The binder covers a stretch of β-strands on a DUF2283 domain-containing protein from Ignisphaera, together with neighbouring loops and the edge of a helix. This surface mixes nonpolar side chains with exposed backbone and charged groups. All structures and outcomes here come from a structural model, so the effects are plausible but untested predictions.

Target sequence: MSGVKLMDEGNEEYVVDLKSLGNAKIIYNSVTDTLHIIIDEGEADKAMLLENNIVVRIRNGRVIEIGIPDITKIIQE

Starting antibody Fv: VH: EVQLVESGGGLVQPGGSLRLSCAASGFTFGGRPMHWVRQAPGKGLEWVASILPGRGWTYYADSVKGRFTISADTSKNTAYLQMNSLRAEDTAVYYCARQYNTGLQYWGQGTLVTVSS VL: DIQMTQSPSSLSASVGDRVTITCRASQRDDYFDLLAWYQQKPGKAPKLLIYSASSLLSGVPSRFSGSRSGTDFTLTISSLQPEDFATYYCQQDEEGRYATFGQGTKVEIK

Folding the sequences together gives this model.
């Protein structure tokens, strides 16, 4: 299994498929200063906030999007 | 056991200043946000400000921008809200809250700020 | 920015009733799905019930549920209990940076 597992507060496991990251679409939203790594199209059924306000969106136990806010602040440091 | 305790509320005249403190225990400040949320008497909740303590990044509601400053001292595990140029409409109970996921899971008891002549 | 319109502003219900509260975001953006629900009793701080639209916080009774259809969010109490008479708020979470609360819904005993 090529994936990275995340655990939420309820100990449910979520998988980031590392191979699908290579095919992800990358979109920058200048209004929110957020870099979106879109692994799969569709609606999430759950979202998790990670350290540094990174948001992971999940559908059917699989990560479909990673959002990195304040990306211009991160790049400048 | 996570606990948040606000302090520093009181009576102040319009144009005055007040500094609120939020002492945290049961967790270490870091990459999770801390928030201030206020509630005027008999009214709903209004978000005021947030900080990401490990990065020092801050965000403010338009109603307080330029007048209020949120800060955190990670060595003391304490967040602060410096309130300047206070107005009557700033009268409220001020809560601090910690965000662990996409919600404000932990709240303090609140501290009352009254801005009145 | 996003405005959260919560309805109804108040309702009266009996123990055992199914109660539904809605919250609508003014627009769909990158954080439309990061919605939380809170319960607040008089003189007390709010209590988180639901995060990310439908995720139930550990320790919250299973009679509470959240759902989303587009920019419309619903909190449902499947069988109202005496301890559920309170004011409920929705809150948009902008990735831990900004937040916007709805106006609140007071649930009163009939």
């Amino acid at each position: 299994m090529s994936g990275v597992k995340l655990m939420d507060e309820g100990n449910e496991e979520y998988v980031v498929d590392l191979k699908s990251l290579g095919n992800a679409k990358i979109i920058y939203n200048s209004v929110t200063d957020t870099l979106h790594i879109i692994i799969d199209e569709g609606e999430a059924d759950k979202a998790m906030l990670l350290e540094n306000n990174i948001v992971v969106r999940i559908r059917n136990g699989r990560v479909i999007e990673i959002g990195i806010p304040d990306i211009t602040k991160i790049i400048q440091e | 056991e996570v606990q948040l305790v606000e302090s520093g509320g009181g009576l102040v005249q319009p144009g005055g200043s007040l500094r609120l403190s939020c002492a945290a225990s049961g967790f270490t400040f870091g990459g999770r946000p801390m928030h201030w949320v206020r509630q005027a008497p008999g009214k709903g909740l209004e978000w005021v400000a947030s900080i990401l303590p490990g990065r020092g990044w801050t965000y403010y509601a338009d109603s307080v921008k330029g007048r209020f400053t949120i800060s955190a001292d990670t060595s003391k595990n304490t967040a602060y809200l410096q309130m300047n140029s206070l107005r009557a409409e700033d009268t409220a109970v001020y809560y601090c809250a910690r965000q662990y996921n996409t919600g404000l899971q932990y709240w303090g008891q609140g501290t009352l700020v009254t801005v009145s002549s | 920015d996003i405005q959260m319109t919560q309805s109804p502003s108040s309702l009266s219900a009996s123990v055992g009733d199914r109660v539904t509260i809605t919250c609508r975001a003014s627009q769909r953006d990158d954080y439309f799905d990061l919605l939380a629900w809170y319960q607040q009793k008089p003189g007390k701080a709010p209590k988180l019930l639901i995060y990310s639209a439908s995720s139930l916080l550990s320790g919250v009774p299973s009679r509470f549920s959240g759902s989303r259809s587009g920019t419309d969010f619903t909190l449902t109490i499947s069988s109202l209990q005496p301890e559920d008479f309170a004011t409920y708020y929705c809150q948009q979470d902008e990735e831990g940076r900004y937040a916007t609360f709805g106006q609140g819904t007071k649930v009163e005993i009939k």

Numbering is sequential along each chain. Binder residues are marked heavy-chain or light-chain, and all others belong to the target. Each mutant is compared with the parent, the best design so far.

## Mutant 1

What follows from heavy-chain R to Y at position 32, W to E at position 57 and Y to R at position 59? Predicted binding is far weaker, and the parent stays. The model cannot place this mutant reliably. In the parent, heavy-chain R32 bonds to the L49 backbone and pairs with E51, while both aromatic rings lie against D70. Any of these losses could matter.

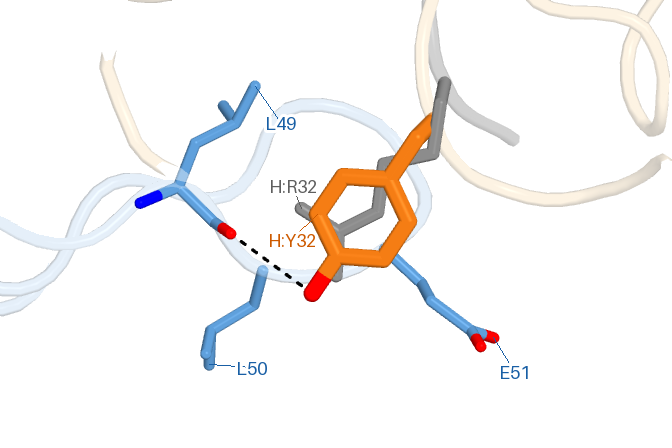
Heavy-chain R to Y at position 32 near L49, L50 and E51, with the old side chain gray, the new one orange and target residues blue. These views use one predicted model apiece and draw its polar contacts as dashes; the discussion ignores those that don't recur across predictions.

## Mutant 2

How do heavy-chain G to S at position 54 and W to Y at position 57 fare? The pair is expected to help, and this mutant becomes the parent. Serine adds a hydrogen bond to N52 where glycine had no lasting contact. Tyrosine still rests on D70 and K73, as tryptophan did, and adds hydrogen bonds to E77 and the I74 backbone. Either new hydroxyl may contribute.

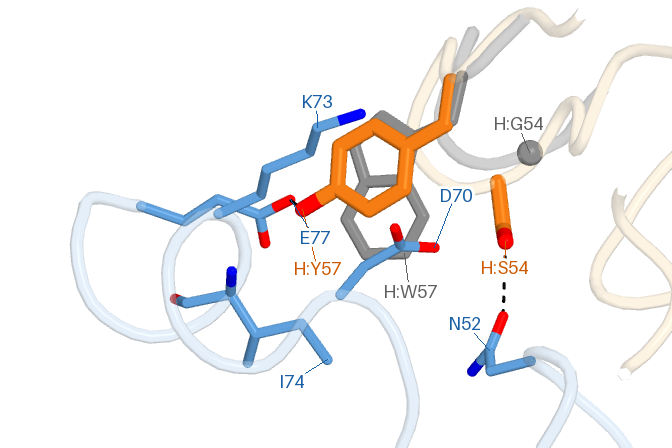
Heavy-chain W to Y at position 57 and G to S at position 54, with N52, D70, K73, I74 and E77.

## Mutant 3

What about light-chain D to L at position 30 and G to N at position 96? This is a poorer predicted binder and is set aside. Leucine loses the aspartate's faint contact with N29. Asparagine gains a hydrogen bond to N53, but neighbouring light-chain E95 loses its own, and heavy-chain N101 releases the L49 backbone. The new bond may come at the expense of existing ones.

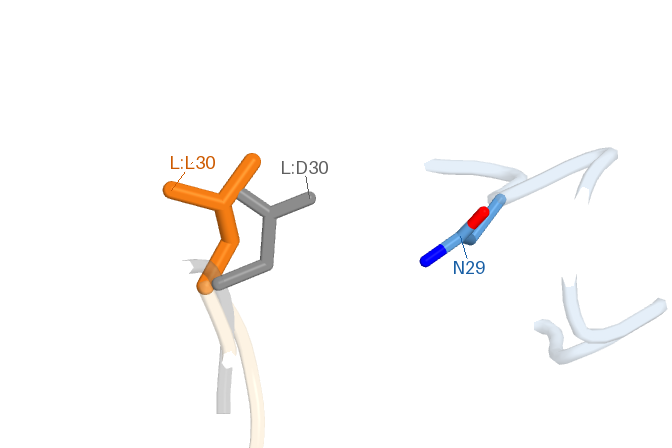
Light-chain D to L at position 30, beside N29.

## Mutant 4

What happens with heavy-chain P to L at position 33 and light-chain S to Q at position 52? The calculation strongly disfavors them, and neither is kept. Leucine settles against N53, and glutamine keeps the serine's bond to the A47 backbone while adding packing. However, heavy-chain contacts with L50, N53 and the I74 backbone disappear elsewhere, suggesting that the larger side chains shift the binder.

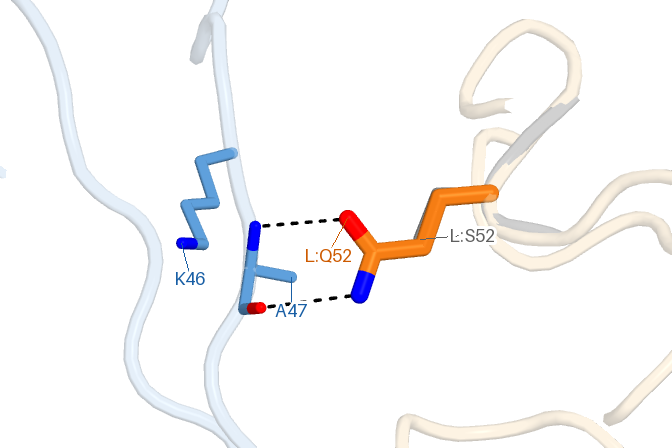
Light-chain S to Q at position 52 near K46 and A47, with the old binder laid onto the new pose.

## Mutant 5

What comes of heavy-chain Y to P at position 57 and Y to T at position 100, with light-chain R to K at position 97? They are predicted to weaken binding greatly and are dropped. No dependable binding arrangement emerges. The replacements remove one ring from D70 and K73, another from E9, and an arginine linking T32, P69 and D70.

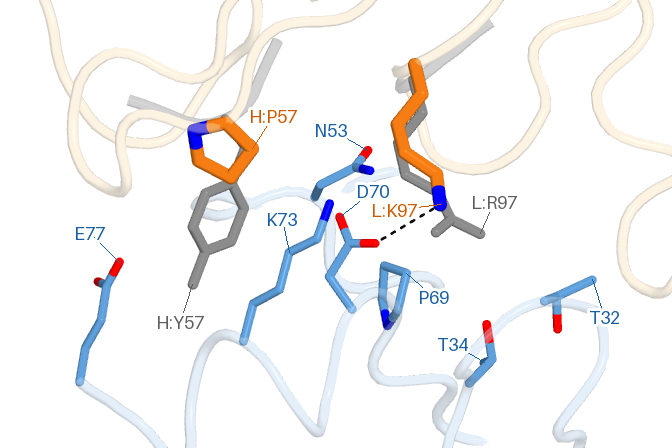
Light-chain R to K at position 97 and heavy-chain Y to P at position 57, with T32, P69, D70, K73 and E77.

## Mutant 6

How about heavy-chain R to I at position 55 and Y to Q at position 59, with light-chain R to Y at position 97? Predicted binding is much weaker, so the parent stands. The mutant's placement is uncertain. The old arginines form salt bridges with E77 and D70, and the old tyrosine hydrogen-bonds to D70. Removing two positive charges probably suits this acidic patch poorly.

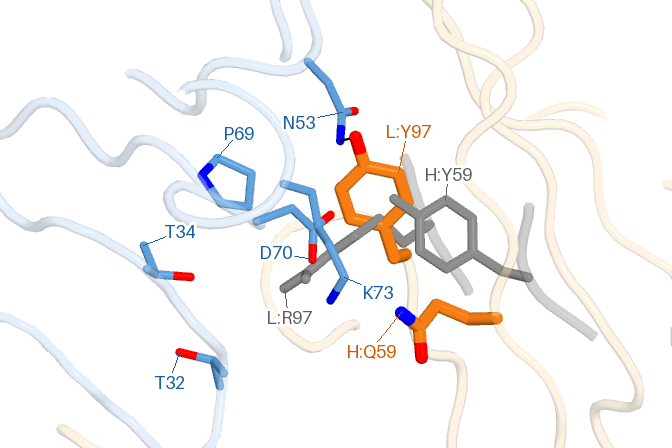
Light-chain R to Y at position 97 and heavy-chain Y to Q at position 59, with T32, P69, D70 and K73.

## Mutant 7

What do heavy-chain G to K at position 31 and Y to D at position 57 do alongside light-chain D to A at position 33? They are expected to hurt badly and are discarded. Lysine keeps the backbone bond to N52 and reaches E51, while alanine trades a glancing contact with R57 for one with A47. The new aspartate gives up the tyrosine's packing and hydrogen bonds and sits close to D70, probably repelling it. Salt bridges to E51 and E77 also vanish.

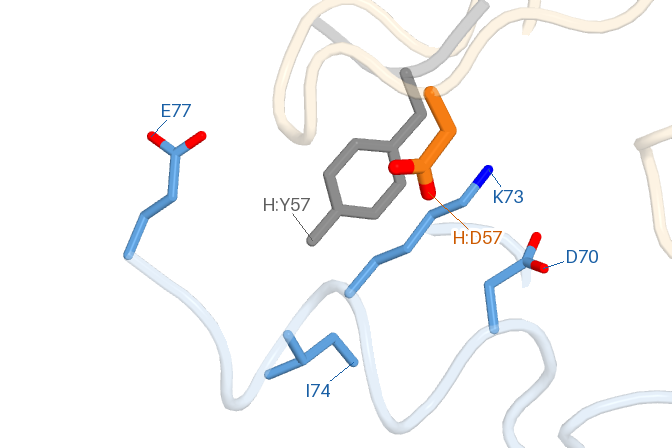
Heavy-chain Y to D at position 57, with D70, K73, I74 and E77.

## Mutant 8

What results from heavy-chain R to G at position 32, with light-chain D to S at position 30 and L to W at position 34? This is a far poorer predicted binder and goes no further. The model finds no convincing fit. Both old light-chain residues only graze the target, whereas the arginine engages L49, L50 and E51. Its loss is a plausible cause, though tryptophan's bulk may also interfere.

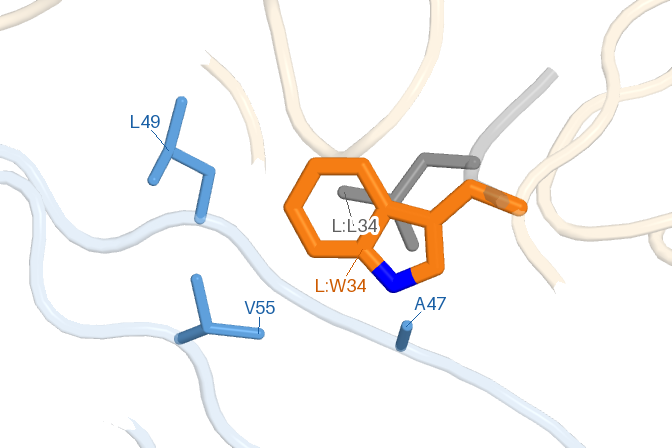
Light-chain L to W at position 34, with A47, L49 and V55.

## Mutant 9

How does the model treat heavy-chain Y to A at position 57, with light-chain D to N at position 30 and D to E at position 93? It predicts much weaker binding, and the parent is unchanged. The complex cannot be modelled with confidence. The old aspartates merely brush N29 and L49, so suspicion falls on alanine, which is too small to span D70, K73 and E77 as tyrosine does.

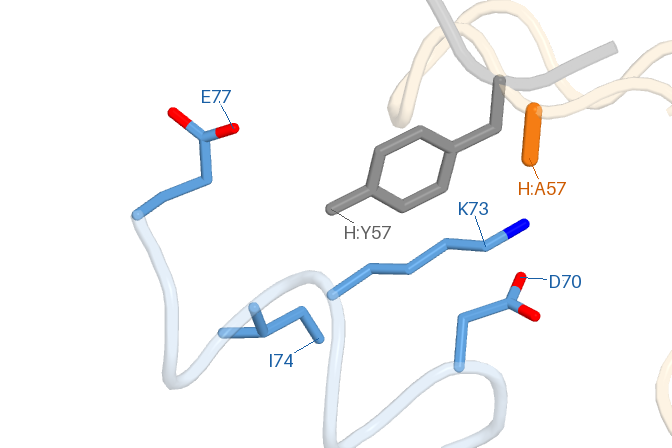
Heavy-chain Y to A at position 57, with D70, K73, I74 and E77.

## Mutant 10

What follows from heavy-chain P to N at position 33, with light-chain Y to F at position 31 and D to E at position 33? The set is predicted to strengthen binding and makes the new parent. Asparagine turns a marginal contact with N53 into a hydrogen bond. Phenylalanine gives up the tyrosine's bond to H36 but nestles among H36, V55, R57, E65 and G67. Glutamate, one carbon longer than aspartate, forms a salt bridge with R57 and touches A47. Together these gains apparently outweigh losses elsewhere, including a salt bridge to E51.

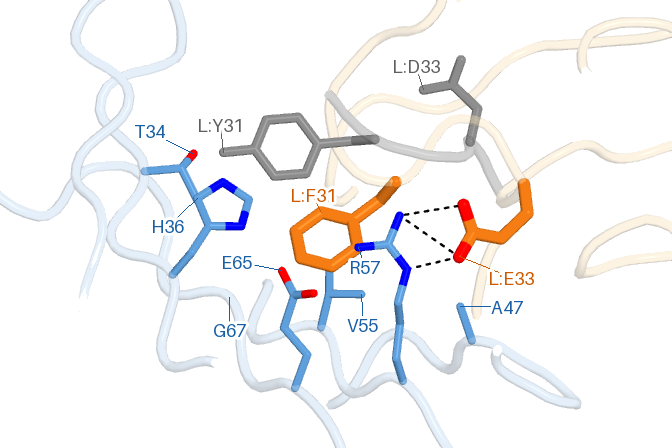
Light-chain Y to F at position 31 and D to E at position 33, with H36, A47, V55, R57, E65 and G67.

## Mutant 11

What if heavy-chain Y to K at position 57 joins light-chain R to K at positions 28 and 97? The calculation disfavors this mutant, and it is left behind. Heavy-chain K57 scarcely reaches D70 and K73 and loses the tyrosine's bond to E77. Light-chain K97 keeps the links to T32 and D70 but leaves P69, and light-chain K28 loses a weak contact with E43. Positive charge seems an inadequate substitute for packing.

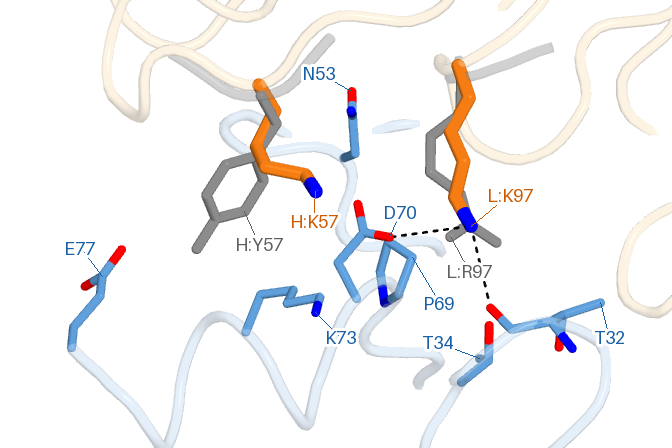
Light-chain R to K at position 97 and heavy-chain Y to K at position 57, with T32, P69, D70, K73 and E77.

## Mutant 12

How do heavy-chain Y to W at position 57 and Y to V at position 59 compare? Predicted binding is weaker, and both tyrosines stay. Tryptophan preserves the packing on D70 and K73 and the bond to E77. Valine loses both the packing and the hydrogen bond to D70, making it the likelier cause.

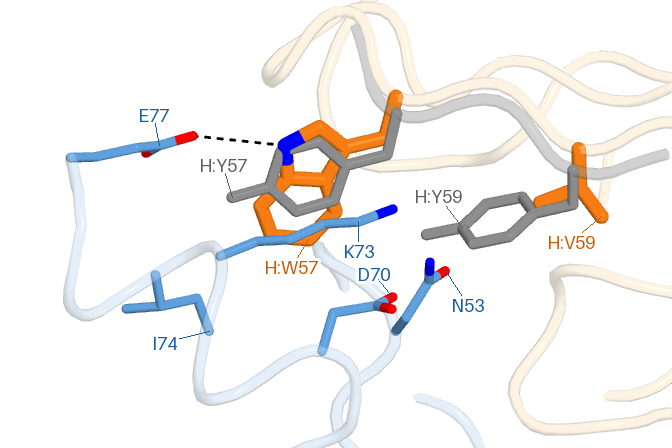
Heavy-chain Y to W at position 57 and Y to V at position 59, with D70, K73, I74 and E77.

## Mutant 13

What happens with heavy-chain Y to N at position 57 and T to L at position 102, plus light-chain G to F at position 96? They are expected to hurt considerably and are not retained. Leucine and phenylalanine both broaden the packing around L49. Asparagine, however, hardly meets D70 and K73, and bonds to E77 and the L49 backbone are lost. The extra bulk may fail to compensate, or may itself disturb the fit.

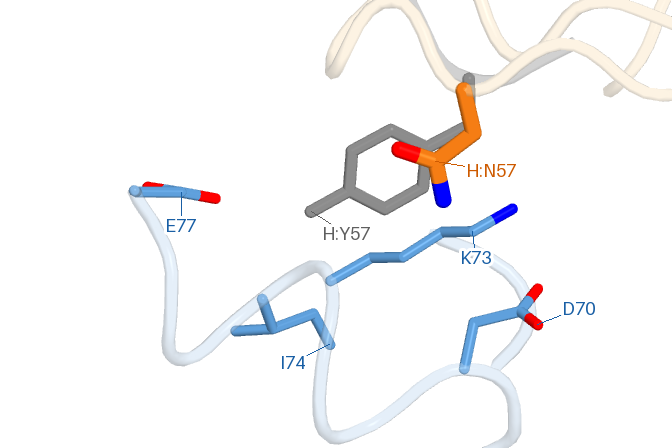
Heavy-chain Y to N at position 57, with D70, K73, I74 and E77.

## Mutant 14

What about heavy-chain T to S at position 102, with light-chain E to A at position 95 and A to L at position 99? This is a better predicted binder and takes over as parent. Serine loosens the contact with L49, alanine keeps P69 but leaves V55, and light-chain position 99 has no stable target contact either way. Light-chain S52 and S55 now engage K46. Removing a charge near nonpolar residues may help, but the contacts do not clearly explain the gain.

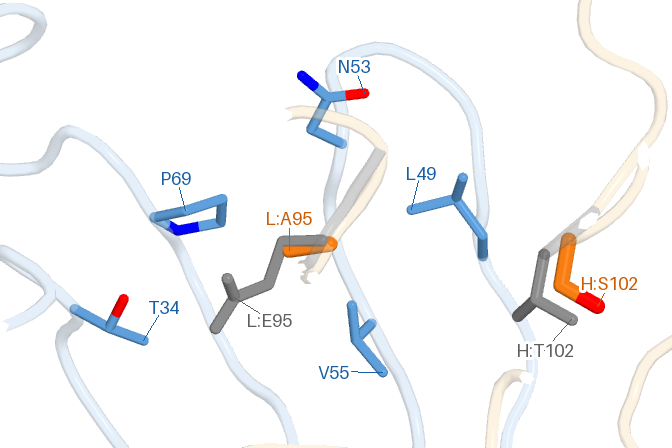
Light-chain E to A at position 95 and heavy-chain T to S at position 102, with L49, V55 and P69.

## Mutant 15

What comes of heavy-chain G to F at position 31, L to Y at position 52 and R to F at position 55? They are predicted to weaken binding, so the parent remains. Tyrosine hydrogen-bonds to N52 where leucine packed, but heavy-chain F31 and S54 lack the parent's bonds to that residue. Heavy-chain F55 forfeits the arginine's I74 packing and E77 salt bridge. The rings appear to cost more than they add.

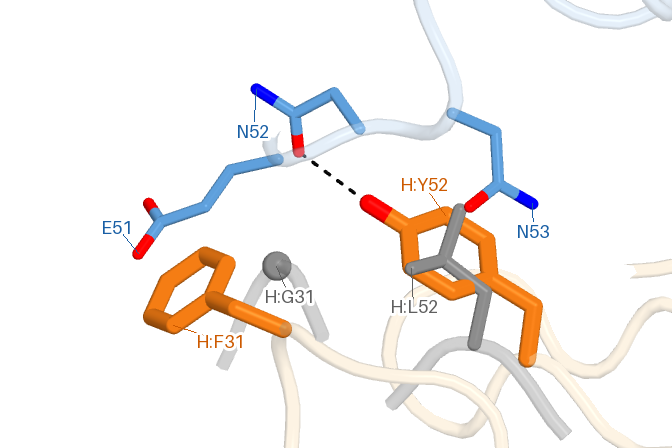
Heavy-chain G to F at position 31 and L to Y at position 52, with E51, N52 and N53.

## What the target wants

The best design is mutant 14, which also carries the replacements from mutants 2 and 10. Its interface is modelled with confidence, and its predicted binding is far stronger than the starting design's.

Final sequence: VH: EVQLVESGGGLVQPGGSLRLSCAASGFTFGGRNMHWVRQAPGKGLEWVASILPSRGYTYYADSVKGRFTISADTSKNTAYLQMNSLRAEDTAVYYCARQYNSGLQYWGQGTLVTVSS VL: DIQMTQSPSSLSASVGDRVTITCRASQRDDFFELLAWYQQKPGKAPKLLIYSASSLLSGVPSRFSGSRSGTDFTLTISSLQPEDFATYYCQQDEAGRYLTFGQGTKVEIK

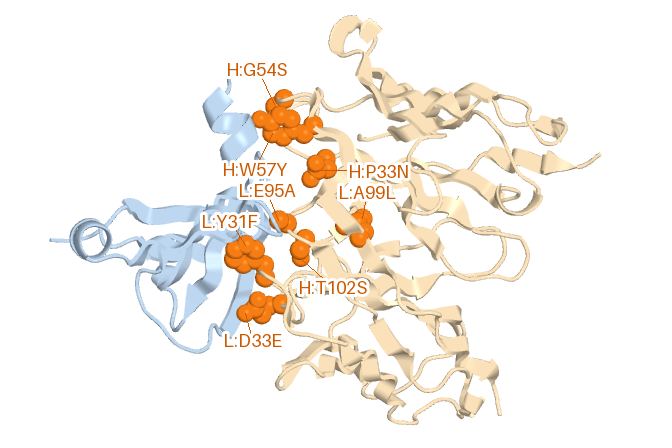
The final complex, with the target pale blue, the binder pale orange and side chains that differ from the start as orange spheres.

Every mutant combines replacements, so individual preferences are inferences. Around D70, K73, I74 and E77, the predictions favor hydrogen-bonding aromatic rings at heavy-chain positions 57 and 59, flanked by arginines at heavy-chain 55 and light-chain 97. At the centre, they favor heavy-chain R32 against L49 to E51, and compact polar side chains, heavy-chain N33 and S54, bonding to N53 and N52. Near H36, V55 and R57, they favor a nonpolar ring at light-chain 31 and an acid with enough reach at light-chain 33.

The predictions argue against losing the ring at heavy-chain 57, placing an acid there beside D70, or removing the arginines at the interface. They also discourage added bulk around L49 and N53, where new contacts repeatedly come with the loss of existing hydrogen bonds.